# A nanobody against a charged and oily site on a TetR/AcrR regulator

A surface that mixes charged and nonpolar side chains poses a double problem: a binder must cover the oily parts without burying polar groups unpartnered. Such was the site on this TetR/AcrR family transcriptional regulator from Alphaproteobacteria, where helices rich in glutamate, arginine and leucine adjoined a largely nonpolar loop.

Target sequence: MARTIAKDHDAKRAHILKTAARVFAEEGFARASMNQLARACGISKANIYHYYDSKDALLFDILDSYLSELRDRICELPAAGIAAEARLRAIVLETLLAYEGMDHEHKIQTEGIPLLPEDRQRILRGYQRQMVAALGAALSGVAPQVFAGDPRKLRAATMSVFGMLNWFYMWNRSADRAAREEYADLVTALTLNGVRGL

Starting nanobody: QVQLQESGGGLVQPGGSLRLSCAASGSISDIRWMGWYRQAPGKQREPVAISLRENFAFYAEPVKGRFTISRDNAQNKVYLQMNSLKPEDTAVYYCWLKIRGEKPSSWGQGTQVTVSS

Predicted complex (target, then binder):
Amino acid sequence: MARTIAKDHDAKRAHILKTAARVFAEEGFARASMNQLARACGISKANIYHYYDSKDALLFDILDSYLSELRDRICELPAAGIAAEARLRAIVLETLLAYEGMDHEHKIQTEGIPLLPEDRQRILRGYQRQMVAALGAALSGVAPQVFAGDPRKLRAATMSVFGMLNWFYMWNRSADRAAREEYADLVTALTLNGVRGL
Amino acid sequence: QVQLQESGGGLVQPGGSLRLSCAASGSISDIRWMGWYRQAPGKQREPVAISLRENFAFYAEPVKGRFTISRDNAQNKVYLQMNSLKPEDTAVYYCWLKIRGEKPSSWGQGTQVTVSS
Repeated sequence: MARTIAKDHDAKRAHILKTAARVFAEEGFARASMNQLARACGISKANIYHYYDSKDALLFDILDSYLSELRDRICELPAAGIAAEARLRAIVLETLLAYEGMDHEHKIQTEGIPLLPEDRQRILRGYQRQMVAALGAALSGVAPQVFAGDPRKLRAATMSVFGMLNWFYMWNRSADRAAREEYADLVTALTLNGVRGL
Repeated sequence: QVQLQESGGGLVQPGGSLRLSCAASGSISDIRWMGWYRQAPGKQREPVAISLRENFAFYAEPVKGRFTISRDNAQNKVYLQMNSLKPEDTAVYYCWLKIRGEKPSSWGQGTQVTVSS
């Protein structure tokens, strides 16, 4: 019973986070209110305040949950004894698969992070920097001579790959898992062949 | 607490095959990754195969094409089919899993694989 009660609380919290991400993405953060959020979740105003003191706290938990999960999936991939090309493919694929079902969270992070207090922004941008560093390390491992002594080129190449990955949701909103796997192979092939030609 | 139990190790001739099995038990929810590491005498424990998803796996270069990982999410089991075994595959093989949001990873006790040469 105690574990069932704890699981019900976690499930309701997850429902609040998912619903709030949709509302923020569709209505805009500034226009959304705690009253609107409670109604969208199907709970009372008092009940939603039991979980979150403010709209800002809710936004932070949405983005923290999203970005920390993405960071974990990318940065915790095994590296030792694994070829750099395989690590690149794994990072690309895991990124696209992690985006599945997360279009609202992805959309609100760009406009939402600047709205939070500086210490909260630092946490969220820290996750992003870790993901950029992981992809950059994979690229450097694939073509070390191309990037040797040229950190600006490495950064530009890394950000170009993320550009392809981050833009995908804008032109393929109905993408399923198979489509994401197929695009991951395309991005990987473009990247591998492209960096070797630099 | 999660417990991992390996089986299927043993002695095999070069060119032979073995199938390792690992069952996860205990409080197991939200398993993210399951896989196999190995440790040869005098070497560090290294990844062999990691099931990132049911249809997507990551393989170490020396085993690519010879080993196949598979995963039964309903039973929380992971398998390693090891074909065309070589003496250099001799090691203790450890089952490994990662639960979403948890640190550290969970490890099995290991099962010995010996390829006679």

Residues were numbered sequentially along each chain, without an antibody numbering scheme. All structures and binding changes came from computer prediction, and none was measured at the bench.

At the outset, the nanobody's Arg32 and Arg100 formed salt bridges with target Glu69, Lys98 with Glu76, and Arg53 with Glu94. Its Trp33 lay across target Arg73, Glu76 and Leu77, while Ile50 and Phe58 met the loop at Pro78. Each mutant was made from, and compared with, the best design so far.

## 1. R32H and R53E

With R32H and R53E, predicted binding was much weaker. In CDR1, Arg32 had paired with target Glu69, a role that mostly uncharged histidine would fill poorly. In CDR2, Glu53 would face a like charge at target Glu94. The mutant could not be placed reliably, so both explanations were inferences. The starting design stayed.

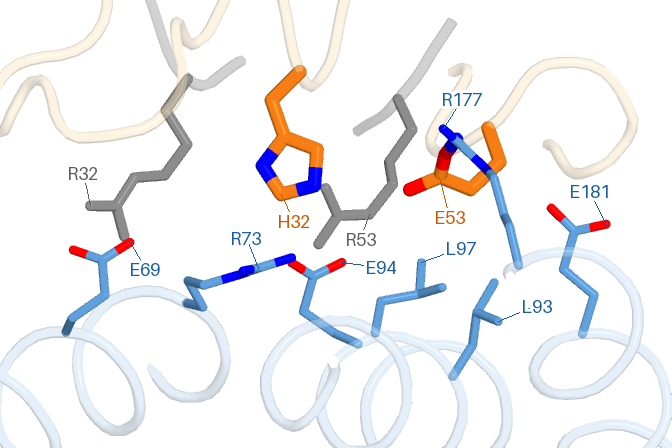
R32H and R53E near target Glu69, Arg73, Glu94 and Arg177, with old side chains gray, new ones orange and target residues blue. Throughout, dashed lines are the polar contacts of just the one model drawn; some don't hold up in repeat predictions, and the text doesn't count them.

## 2. S27D and I50W

S27D with I50W had a strongly negative predicted effect. Binder Ser27 had made no lasting contact, whereas Ile50 had rested on target Pro78. A bulky indole may have crowded the loop, but the binding geometry was too uncertain to tell. Both swaps were dropped.

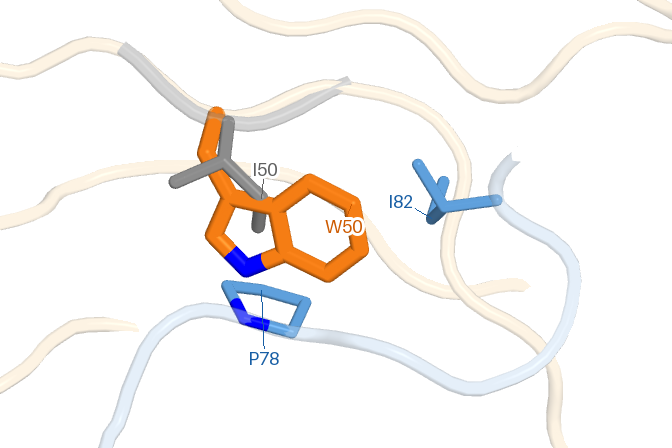
I50W, overlaid on the earlier design's pose, beside target Pro78 and Ile82.

## 3. S27K and R32S

The S27K and R32S mutant was a poorer predicted binder and was set aside. Serine at binder position 32 could not reproduce arginine's salt bridge to target Glu69 or its contact with Arg73. That loss was a plausible cause, although no dependable complex emerged and Lys27 could have contributed.

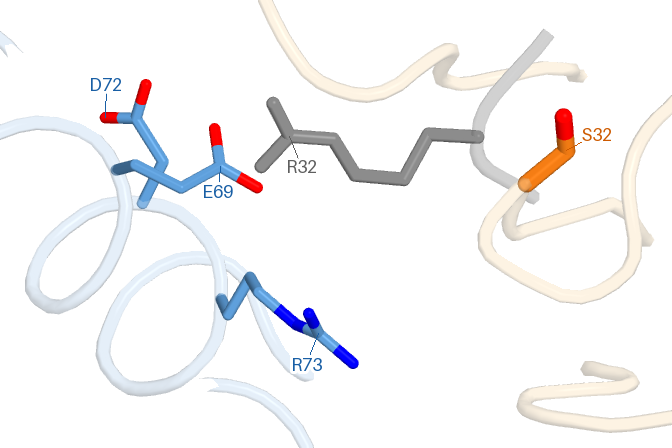
R32S near target Glu69, Asp72 and Arg73.

## 4. W33H and F58V

Together, W33H and F58V were predicted to impair binding. Both shrank a contacting side chain: Trp33 had covered target Arg73, Glu76 and Leu77, and Phe58 had met Pro78, Ile82 and Ala86. Lost nonpolar surface perhaps mattered, though the new contacts were unresolved. Neither swap was kept.

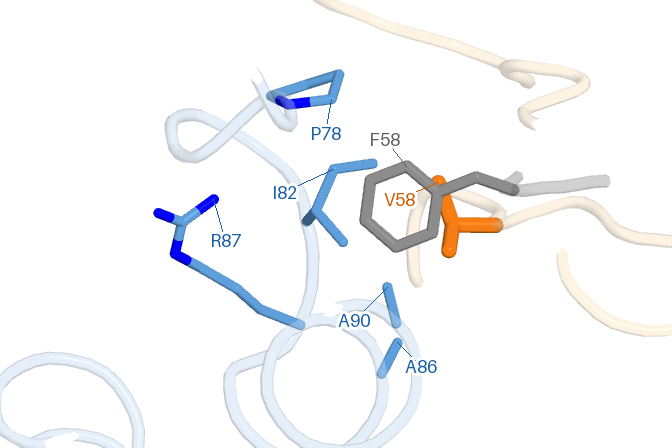
F58V near target Pro78, Ile82, Ala86 and Ala90.

## 5. W33V and F58Y

Predicted binding fell sharply with W33V and F58Y. Valine offered little of the broad face that Trp33 had laid on the target helix, and Tyr58 would bring a hydroxyl toward the nonpolar patch around target Ile82. Either might explain why the mutant found no convincing fit. It was discarded.

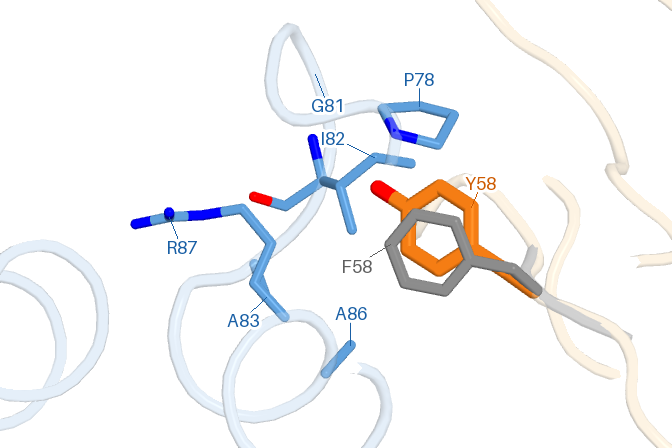
F58Y, overlaid on the earlier design's pose, near target Pro78, Ile82 and Ala86.

## 6. R53F and F58Y

R53F combined with F58Y gave a far poorer predicted binder. Phe53 could not retain the salt bridge to target Glu94, and Tyr58 again added polarity and length at an oily contact. Its recurrence cast suspicion on Tyr58, but the swap was not isolated and the arrangement remained uncertain. The starting design still stood.

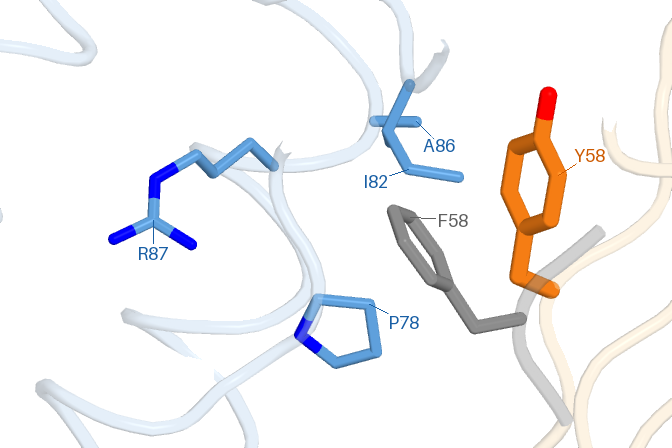
F58Y beside target Pro78, Ile82, Ala86 and Arg87.

## 7. F56Y and R100K

With F56Y and R100K, predicted binding was stronger. In CDR2, Tyr56 preserved phenylalanine's contact with target Leu93, while also leaning on Arg89 and hydrogen bonding to it. In CDR3, Lys100 only grazed target Glu69, where arginine had formed a salt bridge. Tyrosine seemed suited to a border between oily and polar surface, though the paired swaps could not be credited separately. Both entered the best design so far.

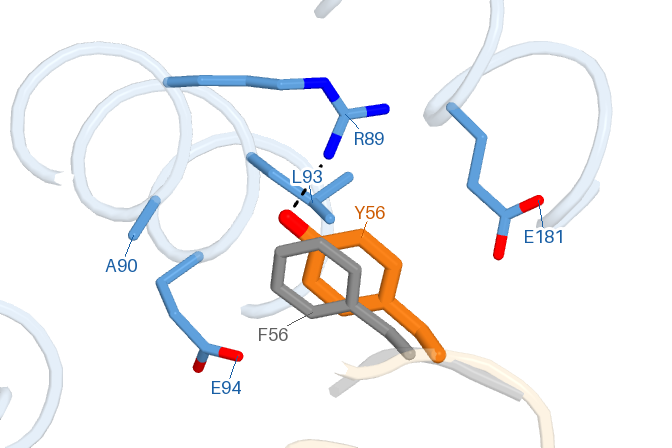
F56Y near target Arg89, Ala90 and Leu93.

## 8. L52V and Y56W

The predicted effect of L52V and Y56W was negative. Binder Leu52 had touched target Glu94, whereas the shorter valine met Leu77. Trp56 contacted target Ala90 and Leu93 but lacked tyrosine's hydrogen bond and packing with Arg89. The added ring surface may not have repaid those losses, or the valine may have cost contact. Leu52 and Tyr56 were retained.

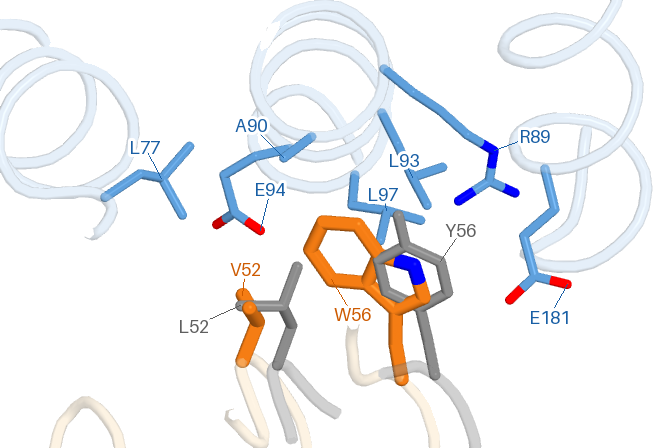
L52V and Y56W near target Leu77, Arg89, Ala90, Leu93 and Glu94.

## 9. R32K and K98H

R32K and K98H were predicted to impair binding severely and were not adopted. The original binder residues had formed salt bridges with target Glu69 and Glu76, respectively. Lysine kept the charge at position 32 but had less reach, and histidine largely surrendered it at 98. Both bridges may have suffered, although no trustworthy structure showed this.

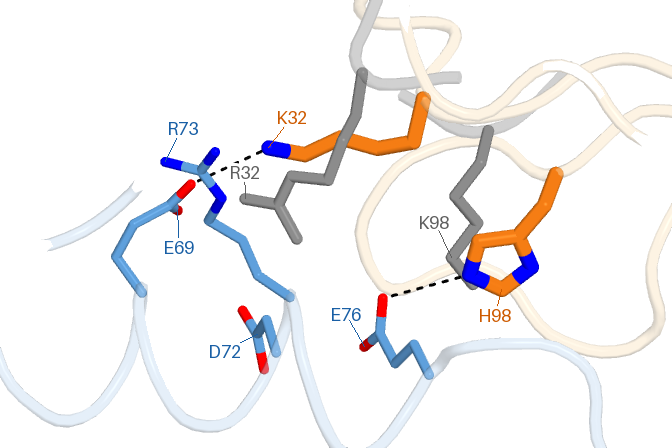
R32K and K98H near target Glu69, Asp72, Arg73 and Glu76.

## 10. P104E

P104E left predicted binding essentially unchanged. Neither proline nor glutamate at this CDR3 position engaged the target consistently. Elsewhere, framework Pro47 lost contact with target Ala80 at no evident cost. The swap was not carried forward.

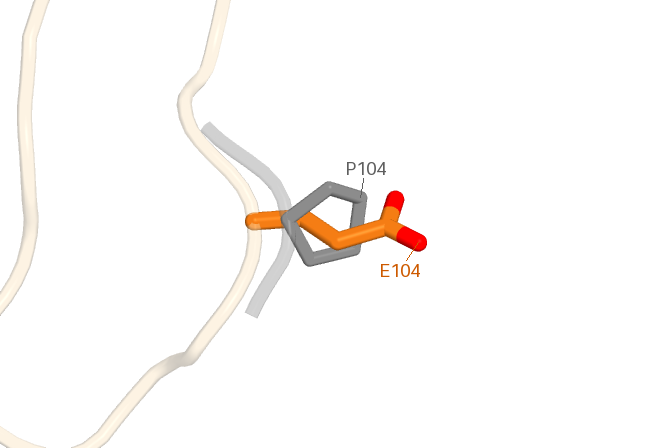
P104E, with no target residue close enough to be drawn.

## 11. R53Y

The predicted effect of R53Y was neutral. Binder Arg53 had paired with target Glu94 but also sat near the positive Arg73 and Arg177. Tyrosine removed both attraction and repulsion while still lying against Leu97 and Arg177, so the changes may have cancelled. Arg53 stayed in the best design so far.

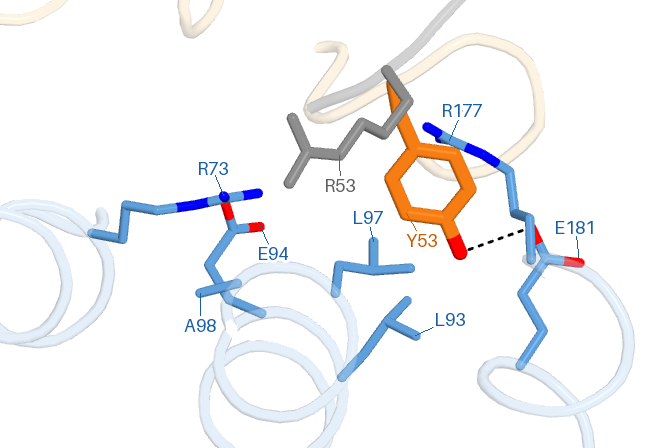
R53Y among target Arg73, Glu94, Leu97 and Arg177.

## 12. W33D and R53Y

Pairing W33D with R53Y made predicted binding much weaker. Because R53Y alone had been neutral, the evidence pointed to binder position 33. Aspartate would remove the indole's contact with target Arg73, Glu76 and Leu77 and put negative charge near Glu76, presumably a costly exchange. The mutant had no well-defined placement and was dropped.

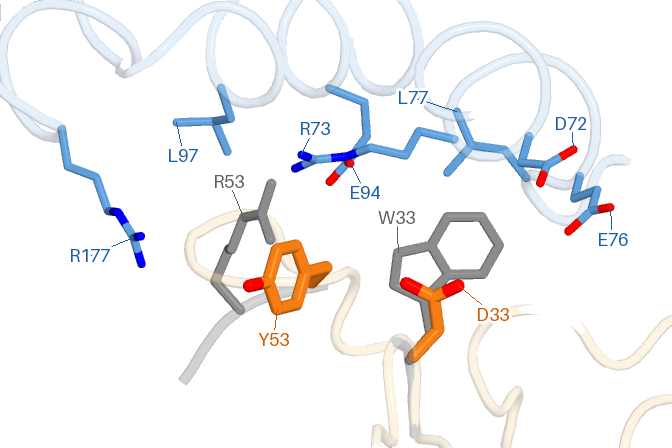
W33D and R53Y, overlaid on the earlier design's pose, near target Arg73, Glu76, Leu77 and Glu94.

## 13. I28T and R53T

The I28T and R53T mutant was a much better predicted binder. Position 28 in CDR1 had no persistent target contact before or after. Thr53 gave up arginine's salt bridge, packing and like-charge neighbors, and instead hydrogen bonded to target Glu181.

Other binder residues gained contacts too: Trp33 hydrogen bonded to Glu94, Asn55 did so to Glu181, and Leu52 reached Leu93. A small neutral residue at 53 may have let the nanobody settle closer, although an indirect contribution from Thr28 could not be excluded. This mutant became the best design so far.

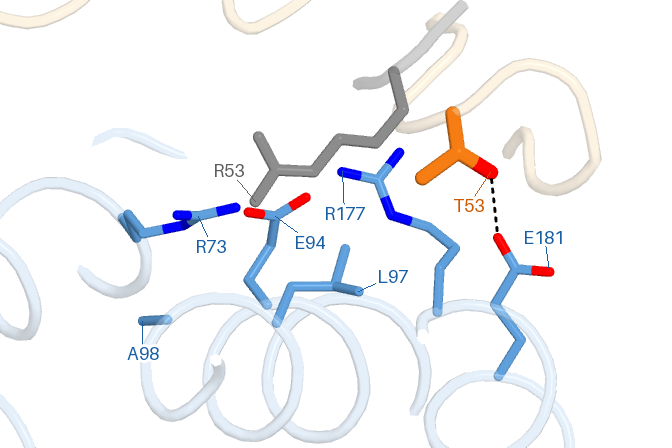
R53T near target Arg73, Glu94, Arg177 and Glu181.

## 14. W33E and T53H

W33E and T53H had a large negative predicted effect. Glu33 would replace an indole that donated a hydrogen bond to target Glu94 with a carboxylate that repelled it. The larger His53 might have disturbed the bond to target Glu181. With no reliable complex, neither idea could be checked, and Trp33 and Thr53 remained.

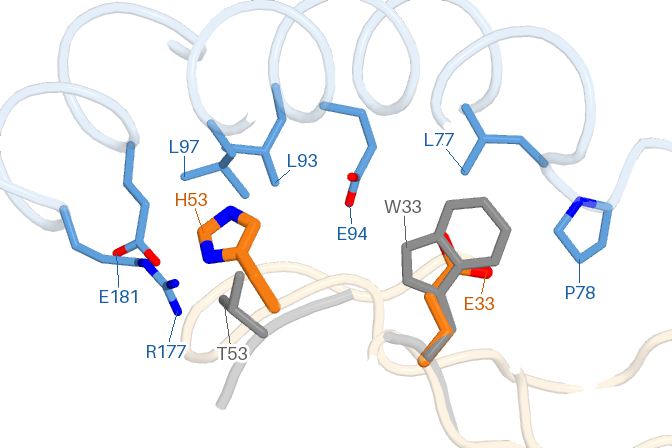
W33E and T53H, overlaid on the earlier design's pose, near target Leu77, Glu94 and Glu181.

## 15. F58L

F58L was predicted to improve binding and was kept. Binder Phe58 had contacted target Pro78, Ile82 and Ala90, whereas leucine met Ile82, Ala86 and Ala90. Framework Pro47 meanwhile lost touch with Ile82. The contacts alone did not explain the gain, but a flexible, branched side chain may have fitted this patch better than a flat ring.

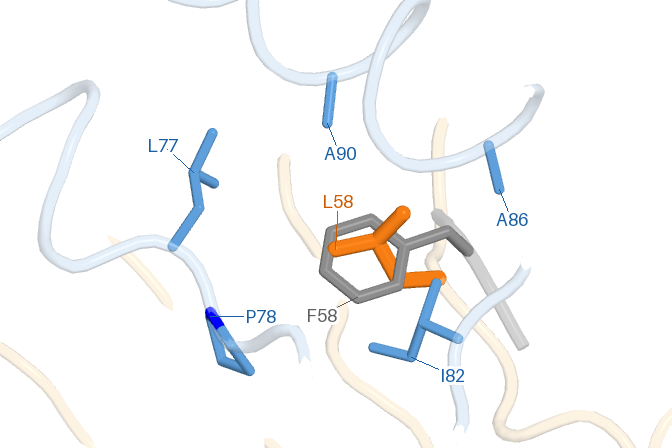
F58L near target Pro78, Ile82, Ala86 and Ala90.

## What the target asked of a binder

The best design overall carried I28T, R53T, F56Y, F58L and R100K. Its predicted binding was much stronger than the starting nanobody's, and its interface was modelled with confidence.

Final sequence: QVQLQESGGGLVQPGGSLRLSCAASGSTSDIRWMGWYRQAPGKQREPVAISLTENYALYAEPVKGRFTISRDNAQNKVYLQMNSLKPEDTAVYYCWLKIKGEKPSSWGQGTQVTVSS

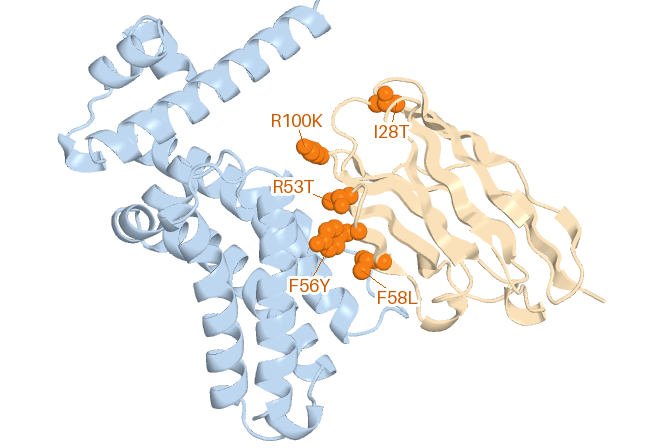
The final complex, with the target pale blue, the binder pale orange and side chains that differ from the start as orange spheres.

The predictions favored positive side chains along the target's acidic helix face, where binder Arg32 paired with Glu69, Lys98 with Glu76, and Lys103 with Asp72 and Glu76. At binder position 33 they favored tryptophan, which covered the stretch from target Arg73 to Pro78 and hydrogen bonded to Glu94. Every mutant that replaced Arg32 or Trp33 fared worse, though each carried a second swap.

Around target Pro78, the favored surface was largely nonpolar, supplied by binder Tyr37, Pro47, Ile50 and Trp96. Beside it, Leu52 met target Leu77 and Ala90, and Leu58 met Ile82, Ala86 and Ala90. Near target Glu181, neutral hydrogen-bonding groups were preferred: Thr53, Asn55 and Tyr56, which in the final model also bonded to Asp185 and lay against Arg89 and Leu93.

The clearest thing to avoid was an acidic residue in place of Trp33. More tentatively, the predictions disfavored weakening the charge at 32 or 98, extra bulk at 50, and tyrosine at 58. Overall, they favored a binder that offered positive charge to the acidic helix, well-fitted nonpolar groups to the loop, and uncharged polar groups where the target's acids and bases lay side by side.